Scientist: The target is a thioredoxin domain protein: MTVRLLDFHADWCGPCKTQDPILEEIQEDLGDAFELQKVNVDEEQDVANQYQVRSLPTLIIENDEGVVDRFVGVTQREDIEAALSEAGA

The starting nanobody, numbered sequentially along its chain, is: QVQLVESGGALVQPGGSLRLSCAASGFTVSIWRMRWYRQAPGKEREWVAGIREGDGKTSYEDSVKGRFTISRDDARNTVYLQMNSLKPEDTAVYYCAARYPAYYGDVPNQTYWGQGTQVTVSS

Modelled complex:
């Protein structure tokens, strides 16, 4: 089961800066269990549109079966880790 | 108003069993993401098990897999955690958590927590 965390962000997004260290900490601890894909919405508008992302930060966790969970706004490690685990990580 | 009330925590000997309950009000458990967490003394709170809205697919943290079972009773609007083969390291306050899933669009996340129920496995 391939598990991906999509981190939708932009350079102008202040709250995204708060989200970044949380994601880095998870990556250090669980990095082999999932793939982190950072998606800059100004550079990859087609991807942001595909997932209907309208607010930042937005985190999407998905596996081979589809989207497992989705978060809008700064999200704490507890919620992110639970979603990664539910996806198979 | 959303409310979660855990119960069933107790003192139990190693190898024993307990069933925790999470009675929910203000929302329907079958359409929300329901999870159990636990927090041992001096440790960060950790995810234990989840049950997916709709189809009820279950997932477990590795150390409890095969020993714990999460289930949902839609008629009683209640989620359970059946804990078997309990070990001293299972000692913790167990919390029920609920969140409305945002599949698409801009629905802000909001996790609701119960007050917790103490499980103590004596050694």

Colleague: All structures and binding outcomes here are computed rather than measured.

Scientist: Tell me what D106Y in the binder's CDR3 does to predicted affinity.

Colleague: Lowers it. Aspartate grazes target R54, S55 and V72, while tyrosine holds no steady contact. Losing a negative charge near R54 may be the cost.

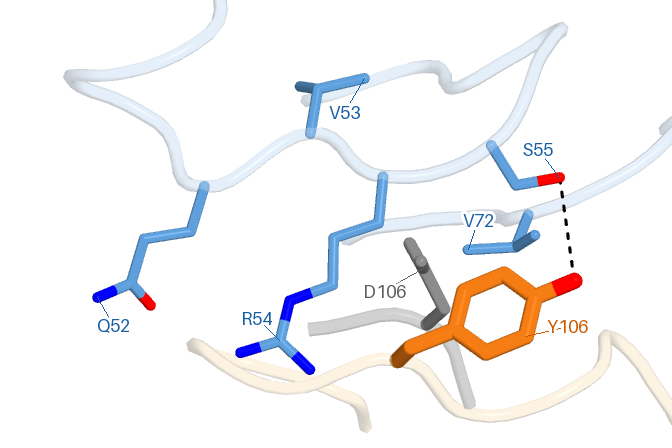
D106Y is shown with the old side chain gray, the new one orange, and target residues including R54, S55 and V72 blue. Only one of the repeated predictions is pictured each time, with dashes for its possible hydrogen bonds; a bond that most other predictions lack is treated as absent in the text.

Scientist: Claim: the mutant with R35Q, S59N, A102P and Y104I beats the incumbent, our best design so far. Agree or disagree?

Colleague: Disagree; it is predicted to bind far worse, and cannot be placed reliably. Neutral glutamine cannot keep binder R35's salt bridges to target D69 and E86, though any of the four replacements could contribute.

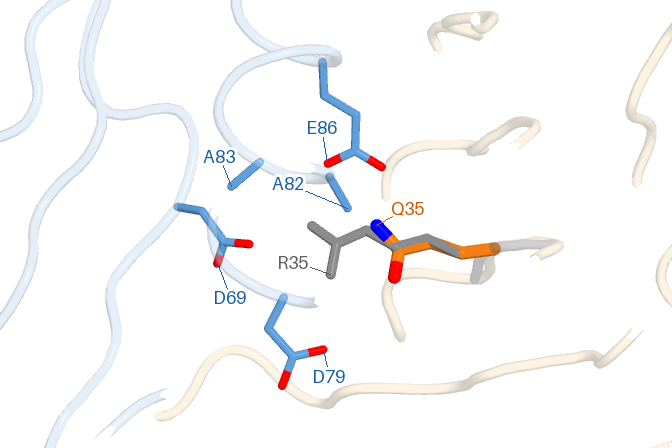
R35Q is laid onto the earlier pose beside target D69, A82 and E86.

Scientist: Would R99H in CDR3 be preferred over the incumbent?

Colleague: No, the incumbent is predicted to bind better. Arginine forms a salt bridge with target D69, hydrogen-bonds to R70's backbone and rests against F71. The shorter, mostly neutral histidine still meets F71, but only hydrogen-bonds to D69 and loses R70.

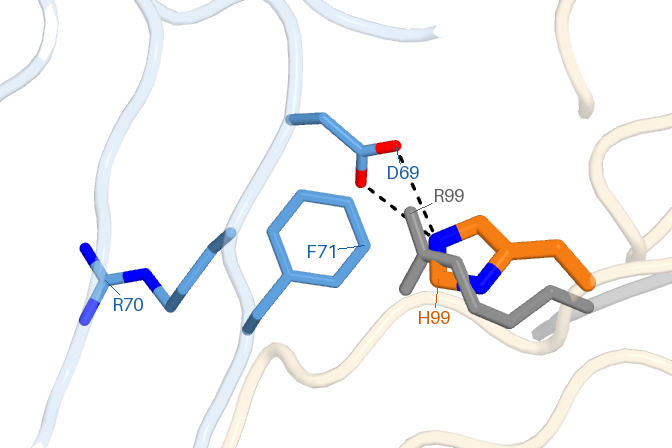
R99H is shown with target D69, R70 and F71.

Scientist: Is binding gained or reduced with R35L in CDR1?

Colleague: Greatly reduced in the prediction, with no dependable pose. Leucine is hydrophobic and cannot pair with target D69 and E86, which suggests that this acidic patch needs arginine's charge.

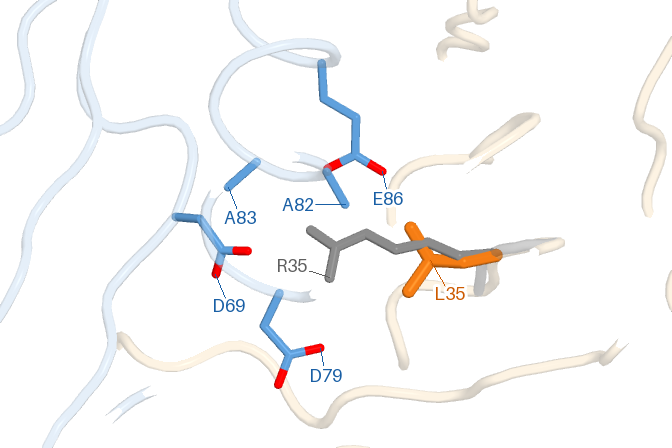
R35L is laid onto the earlier pose near target D69, A82 and E86.

Scientist: True or false: G50H in CDR2 weakens the binder.

Colleague: True, predicted binding becomes far weaker, and its placement is uncertain. Glycine only brushes target E86, and there may be no room for a ring.

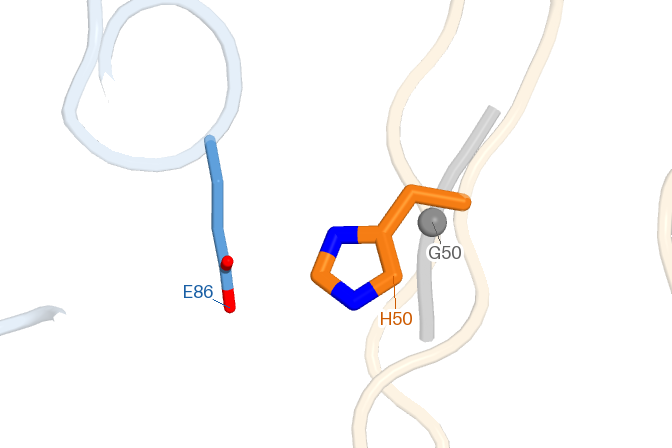
G50H is shown beside target E86.

Scientist: Is binding preserved, improved or reduced following S59R, Y103F, G105L and P108E?

Colleague: Reduced, in the model. Beforehand, binder S59 lies against target E86, binder Y103's backbone bonds to target R70, and binder G105 skims the surface, while P108 has no steady partner. The mutant has no trustworthy pose, so the cause stays unresolved.

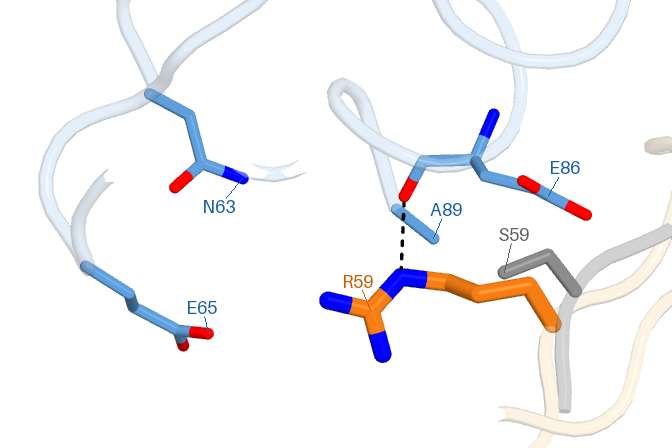
S59R is shown with target N63, E65, E86 and A89.

Scientist: Tell me what D106H, V107L, P108Y and T111R do together in CDR3.

Colleague: They lower predicted affinity. Binder 111 trades a hydrogen bond to target D79 for salt bridges with E78 and D79, and the new tyrosine meets target V72, while binder 106 and 107 lose their faint contacts. Added contacts need not mean a better design.

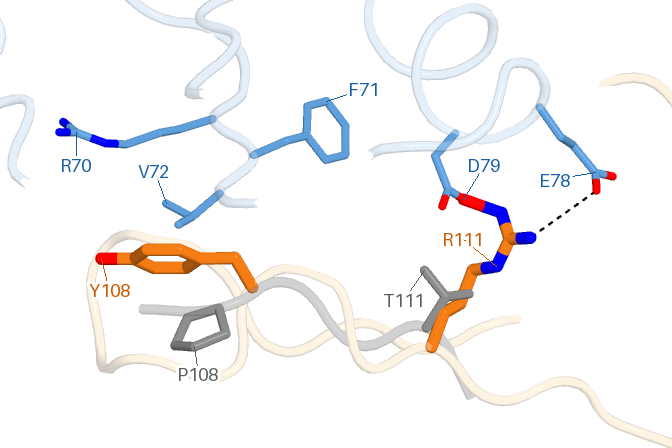
T111R and P108Y are shown with target V72, E78 and D79.

Scientist: Claim: G50E makes a better binder than the incumbent. Agree or disagree?

Colleague: Disagree; it is predicted to bind far worse, without a settled pose. Glutamate could repel target E86, but histidine fares badly too, so crowding is the likelier shared cause.

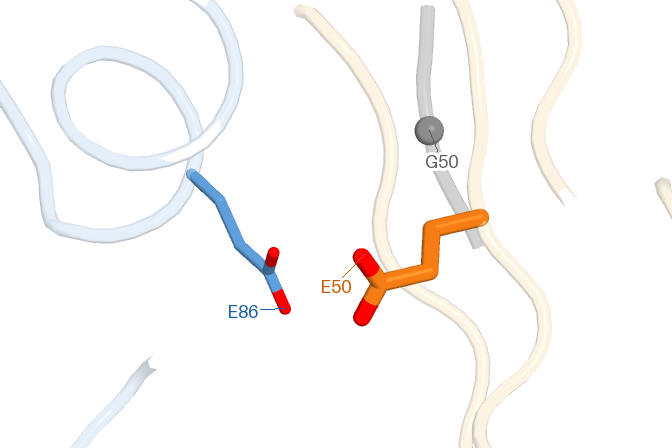
G50E is shown beside target E86.

Scientist: Would P108R in CDR3 be preferred?

Colleague: No; neither version is predicted to bind better, so the starting design stays. Unlike proline, arginine grazes target V72 and G73, and binder Y103 picks up target V67, apparently to little effect.

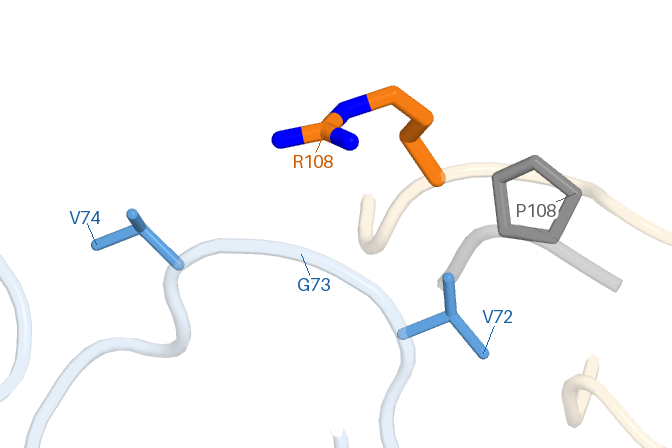
P108R is shown with target V72, G73 and V74.

Scientist: Is binding gained or reduced with Q110R in CDR3?

Colleague: Gained, by prediction, and this becomes the incumbent. Neither side chain steadily touches the target, so the effect looks indirect. Binder N109 exchanges its hydrogen bond to target T75 for bonds to the R70 and V72 backbone, and binder A102 settles against target R70.

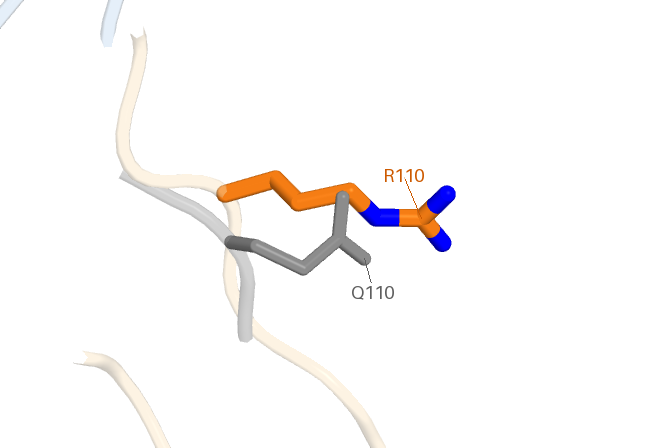
Q110R is shown with no target residue close enough to draw.

Scientist: True or false: S59K in CDR2 weakens binding.

Colleague: True, as modelled. Lysine lies against target E86 as serine does, and binder W47 gains a hydrogen bond to that glutamate, but binder A102 leaves target R70. These contacts do not clearly explain the decline.

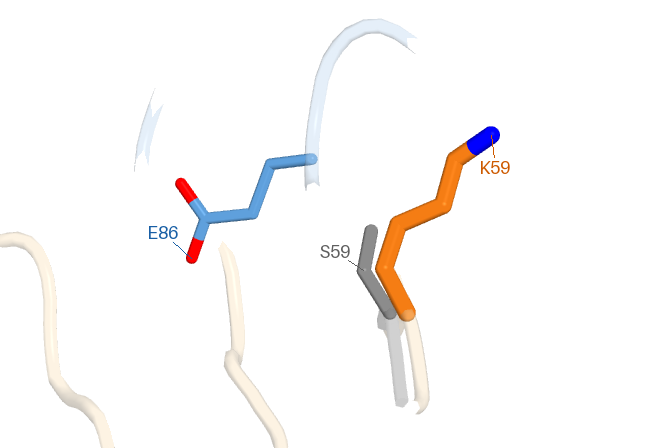
S59K is shown beside target E86.

Scientist: Is binding preserved, improved or reduced following S30R, I31D and W32Y in CDR1, plus R110Q?

Colleague: Reduced, according to the prediction. None of these positions holds the target before or after. Despite some gains elsewhere, binder K57 loses its salt bridge to target E65, and binder N109 its bond to target R70. No single replacement can be blamed.

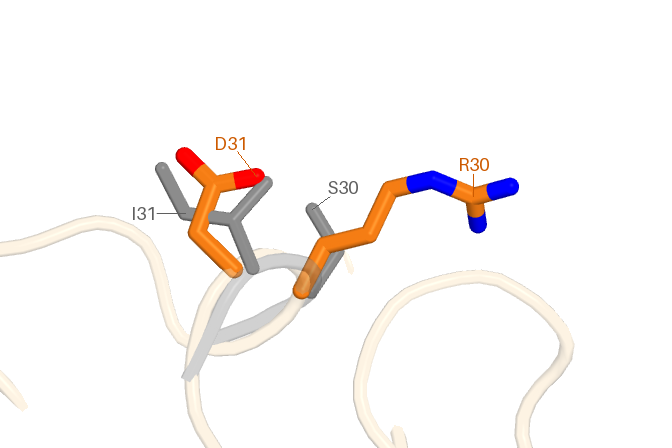
S30R and I31D are shown with the old binder laid onto the new pose and no target residue nearby.

Scientist: Tell me what R99F does to affinity.

Colleague: Lowers it sharply, in the model. Phenylalanine presses against target F71 and D79 but cannot reproduce arginine's bonds to D69 and the R70 backbone. Binder R35 also loses its bridge to D69. Together with histidine, this suggests that ring packing cannot substitute for charge and reach.

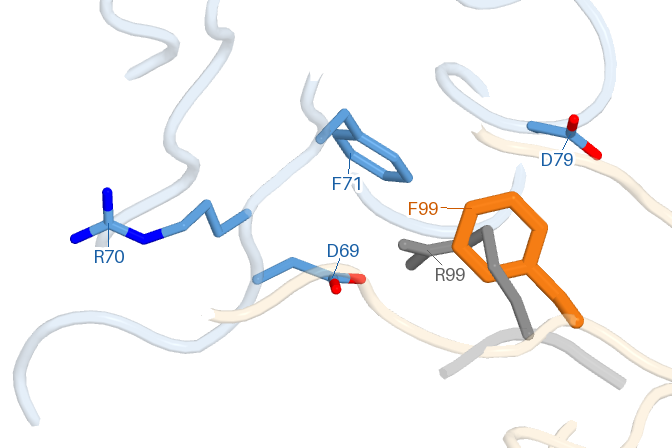
R99F is shown with target D69, R70, F71 and D79.

Scientist: Claim: G105A in CDR3 improves on the incumbent. Agree or disagree?

Colleague: Disagree; it is expected to bind worse. Glycine skims target R54, R70 and V72, alanine only V72. Binder A102 and N109 also lose contacts with target R70, so even a methyl group may disturb the loop's fit.

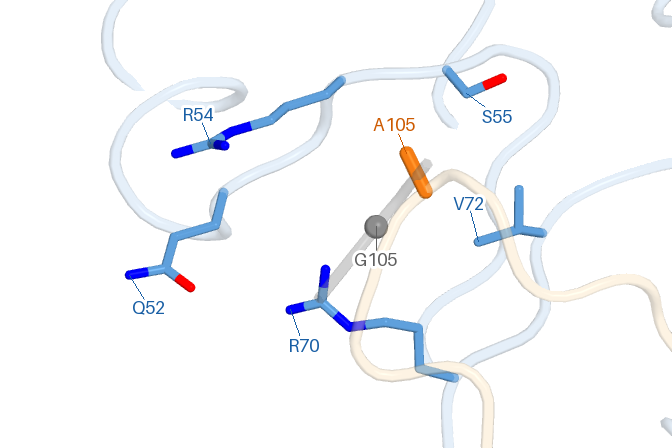
G105A is shown with target R54, S55, R70 and V72.

Scientist: Would Y100E in CDR3 be preferred?

Colleague: Yes, it is predicted to bind better, and joins Q110R in the incumbent. Neither residue has a steady target partner. The binder's framework Y37 gains packing against target E78, but that hardly explains the improvement.

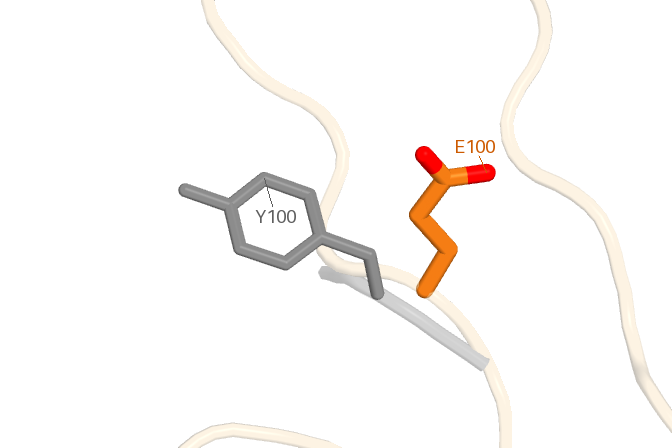
Y100E is shown with no target residue within drawing range.

Scientist: Is binding gained or reduced with N109S?

Colleague: Neither; predicted binding is about unchanged, so asparagine stays. Serine keeps both hydrogen bonds to the backbone of target V72, and trades the R70 bond for packing against F71. Either small polar residue seems to suit this strand.

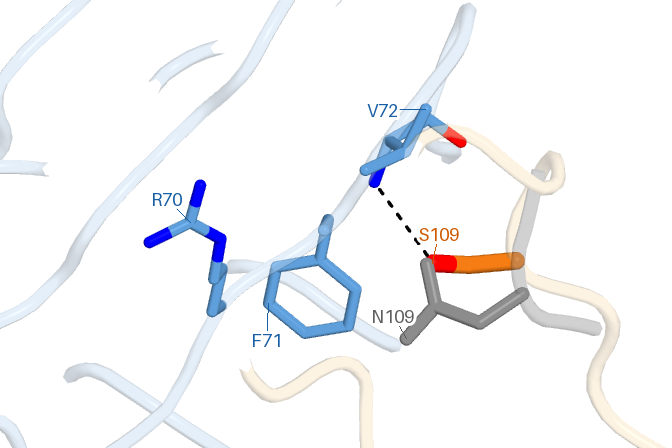
N109S is shown with target R70, F71 and V72.

Scientist: True or false: reverting with R110Q alone weakens the binder.

Colleague: False; its computed binding barely shifts, and arginine stays. Neither residue engages the target steadily. Arginine's earlier advantage apparently depends on context, since it fades with Y100E present.

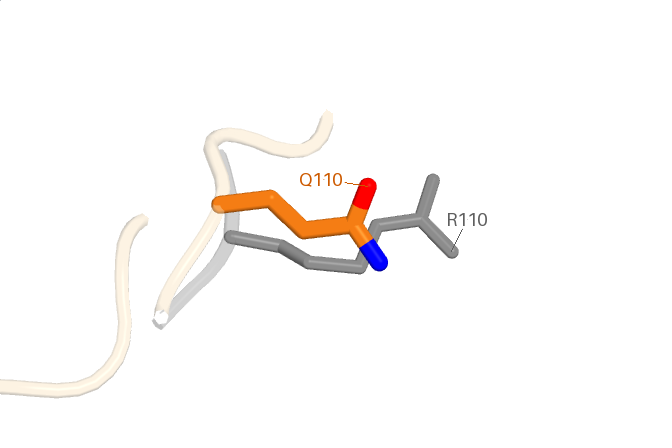
R110Q is shown without any nearby target residue.

Scientist: Is binding preserved, improved or reduced following I31D, G54F, S59K and N109S?

Colleague: Improved, in the prediction, and all four enter the incumbent. Binder 31 and 54 still lack steady contacts, the lysine rests on target E86, and the serine holds target F71 and V72. New hydrogen bonds link binder W47 to target E86, and binder A102's backbone to target R70. Earlier, S59K alone hurts and N109S alone is neutral, so credit belongs only to the combination.

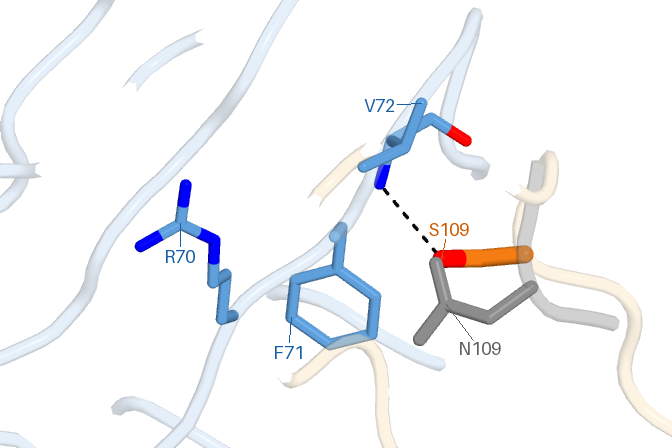
N109S is shown in this mutant beside target R70, F71 and V72.

Scientist: Tell me what R33Q in CDR1 does to affinity.

Colleague: Lowers it greatly, by prediction, leaving no reliable pose. Arginine bridges target D69 and E86 and hydrogen-bonds to V68's backbone. Shorter, uncharged glutamine probably cannot hold that network together.

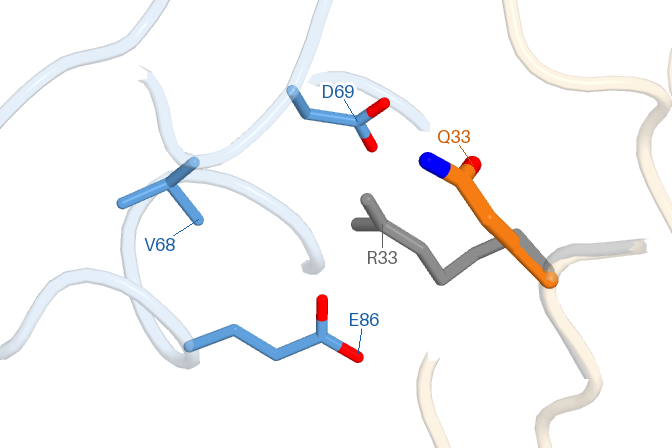
R33Q is laid onto the earlier pose near target V68, D69 and E86.

Scientist: Which design is best overall?

Colleague: The one carrying I31D, G54F, S59K, Y100E, N109S and Q110R. Its complex is confidently modelled, and it is predicted to bind far better than the start: QVQLVESGGALVQPGGSLRLSCAASGFTVSDWRMRWYRQAPGKEREWVAGIREFDGKTKYEDSVKGRFTISRDDARNTVYLQMNSLKPEDTAVYYCAAREPAYYGDVPSRTYWGQGTQVTVSS

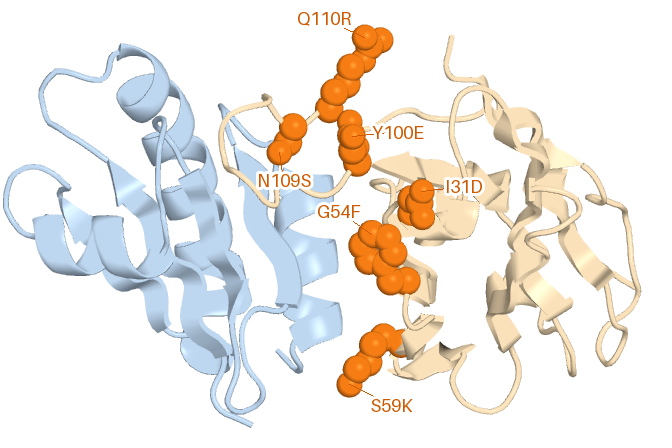
The final complex shows the target in pale blue and the binder in pale orange, with changed side chains as orange spheres.

Scientist: So what does this target want from a binder?

Colleague: The predictions favor arginines at binder 33, 35 and 99, all pairing with target D69 and the first two also with E86. They favor a small polar residue at binder 109, bonding to the target strand around V72. On the target's helix, the binder's Y37, R45 and W113 meet E78, its T111 bonds to D79, and its W47 covers A82, S85 and E86, though no mutant isolates their roles.

They disfavor removing the three arginines, enlarging the binder's glycines at 50 and 105, or putting tyrosine in place of its D106. Extra positive charge near the target's acids is no sure gain, and positions without direct contacts can matter, so each replacement is best judged in the sequence that will carry it.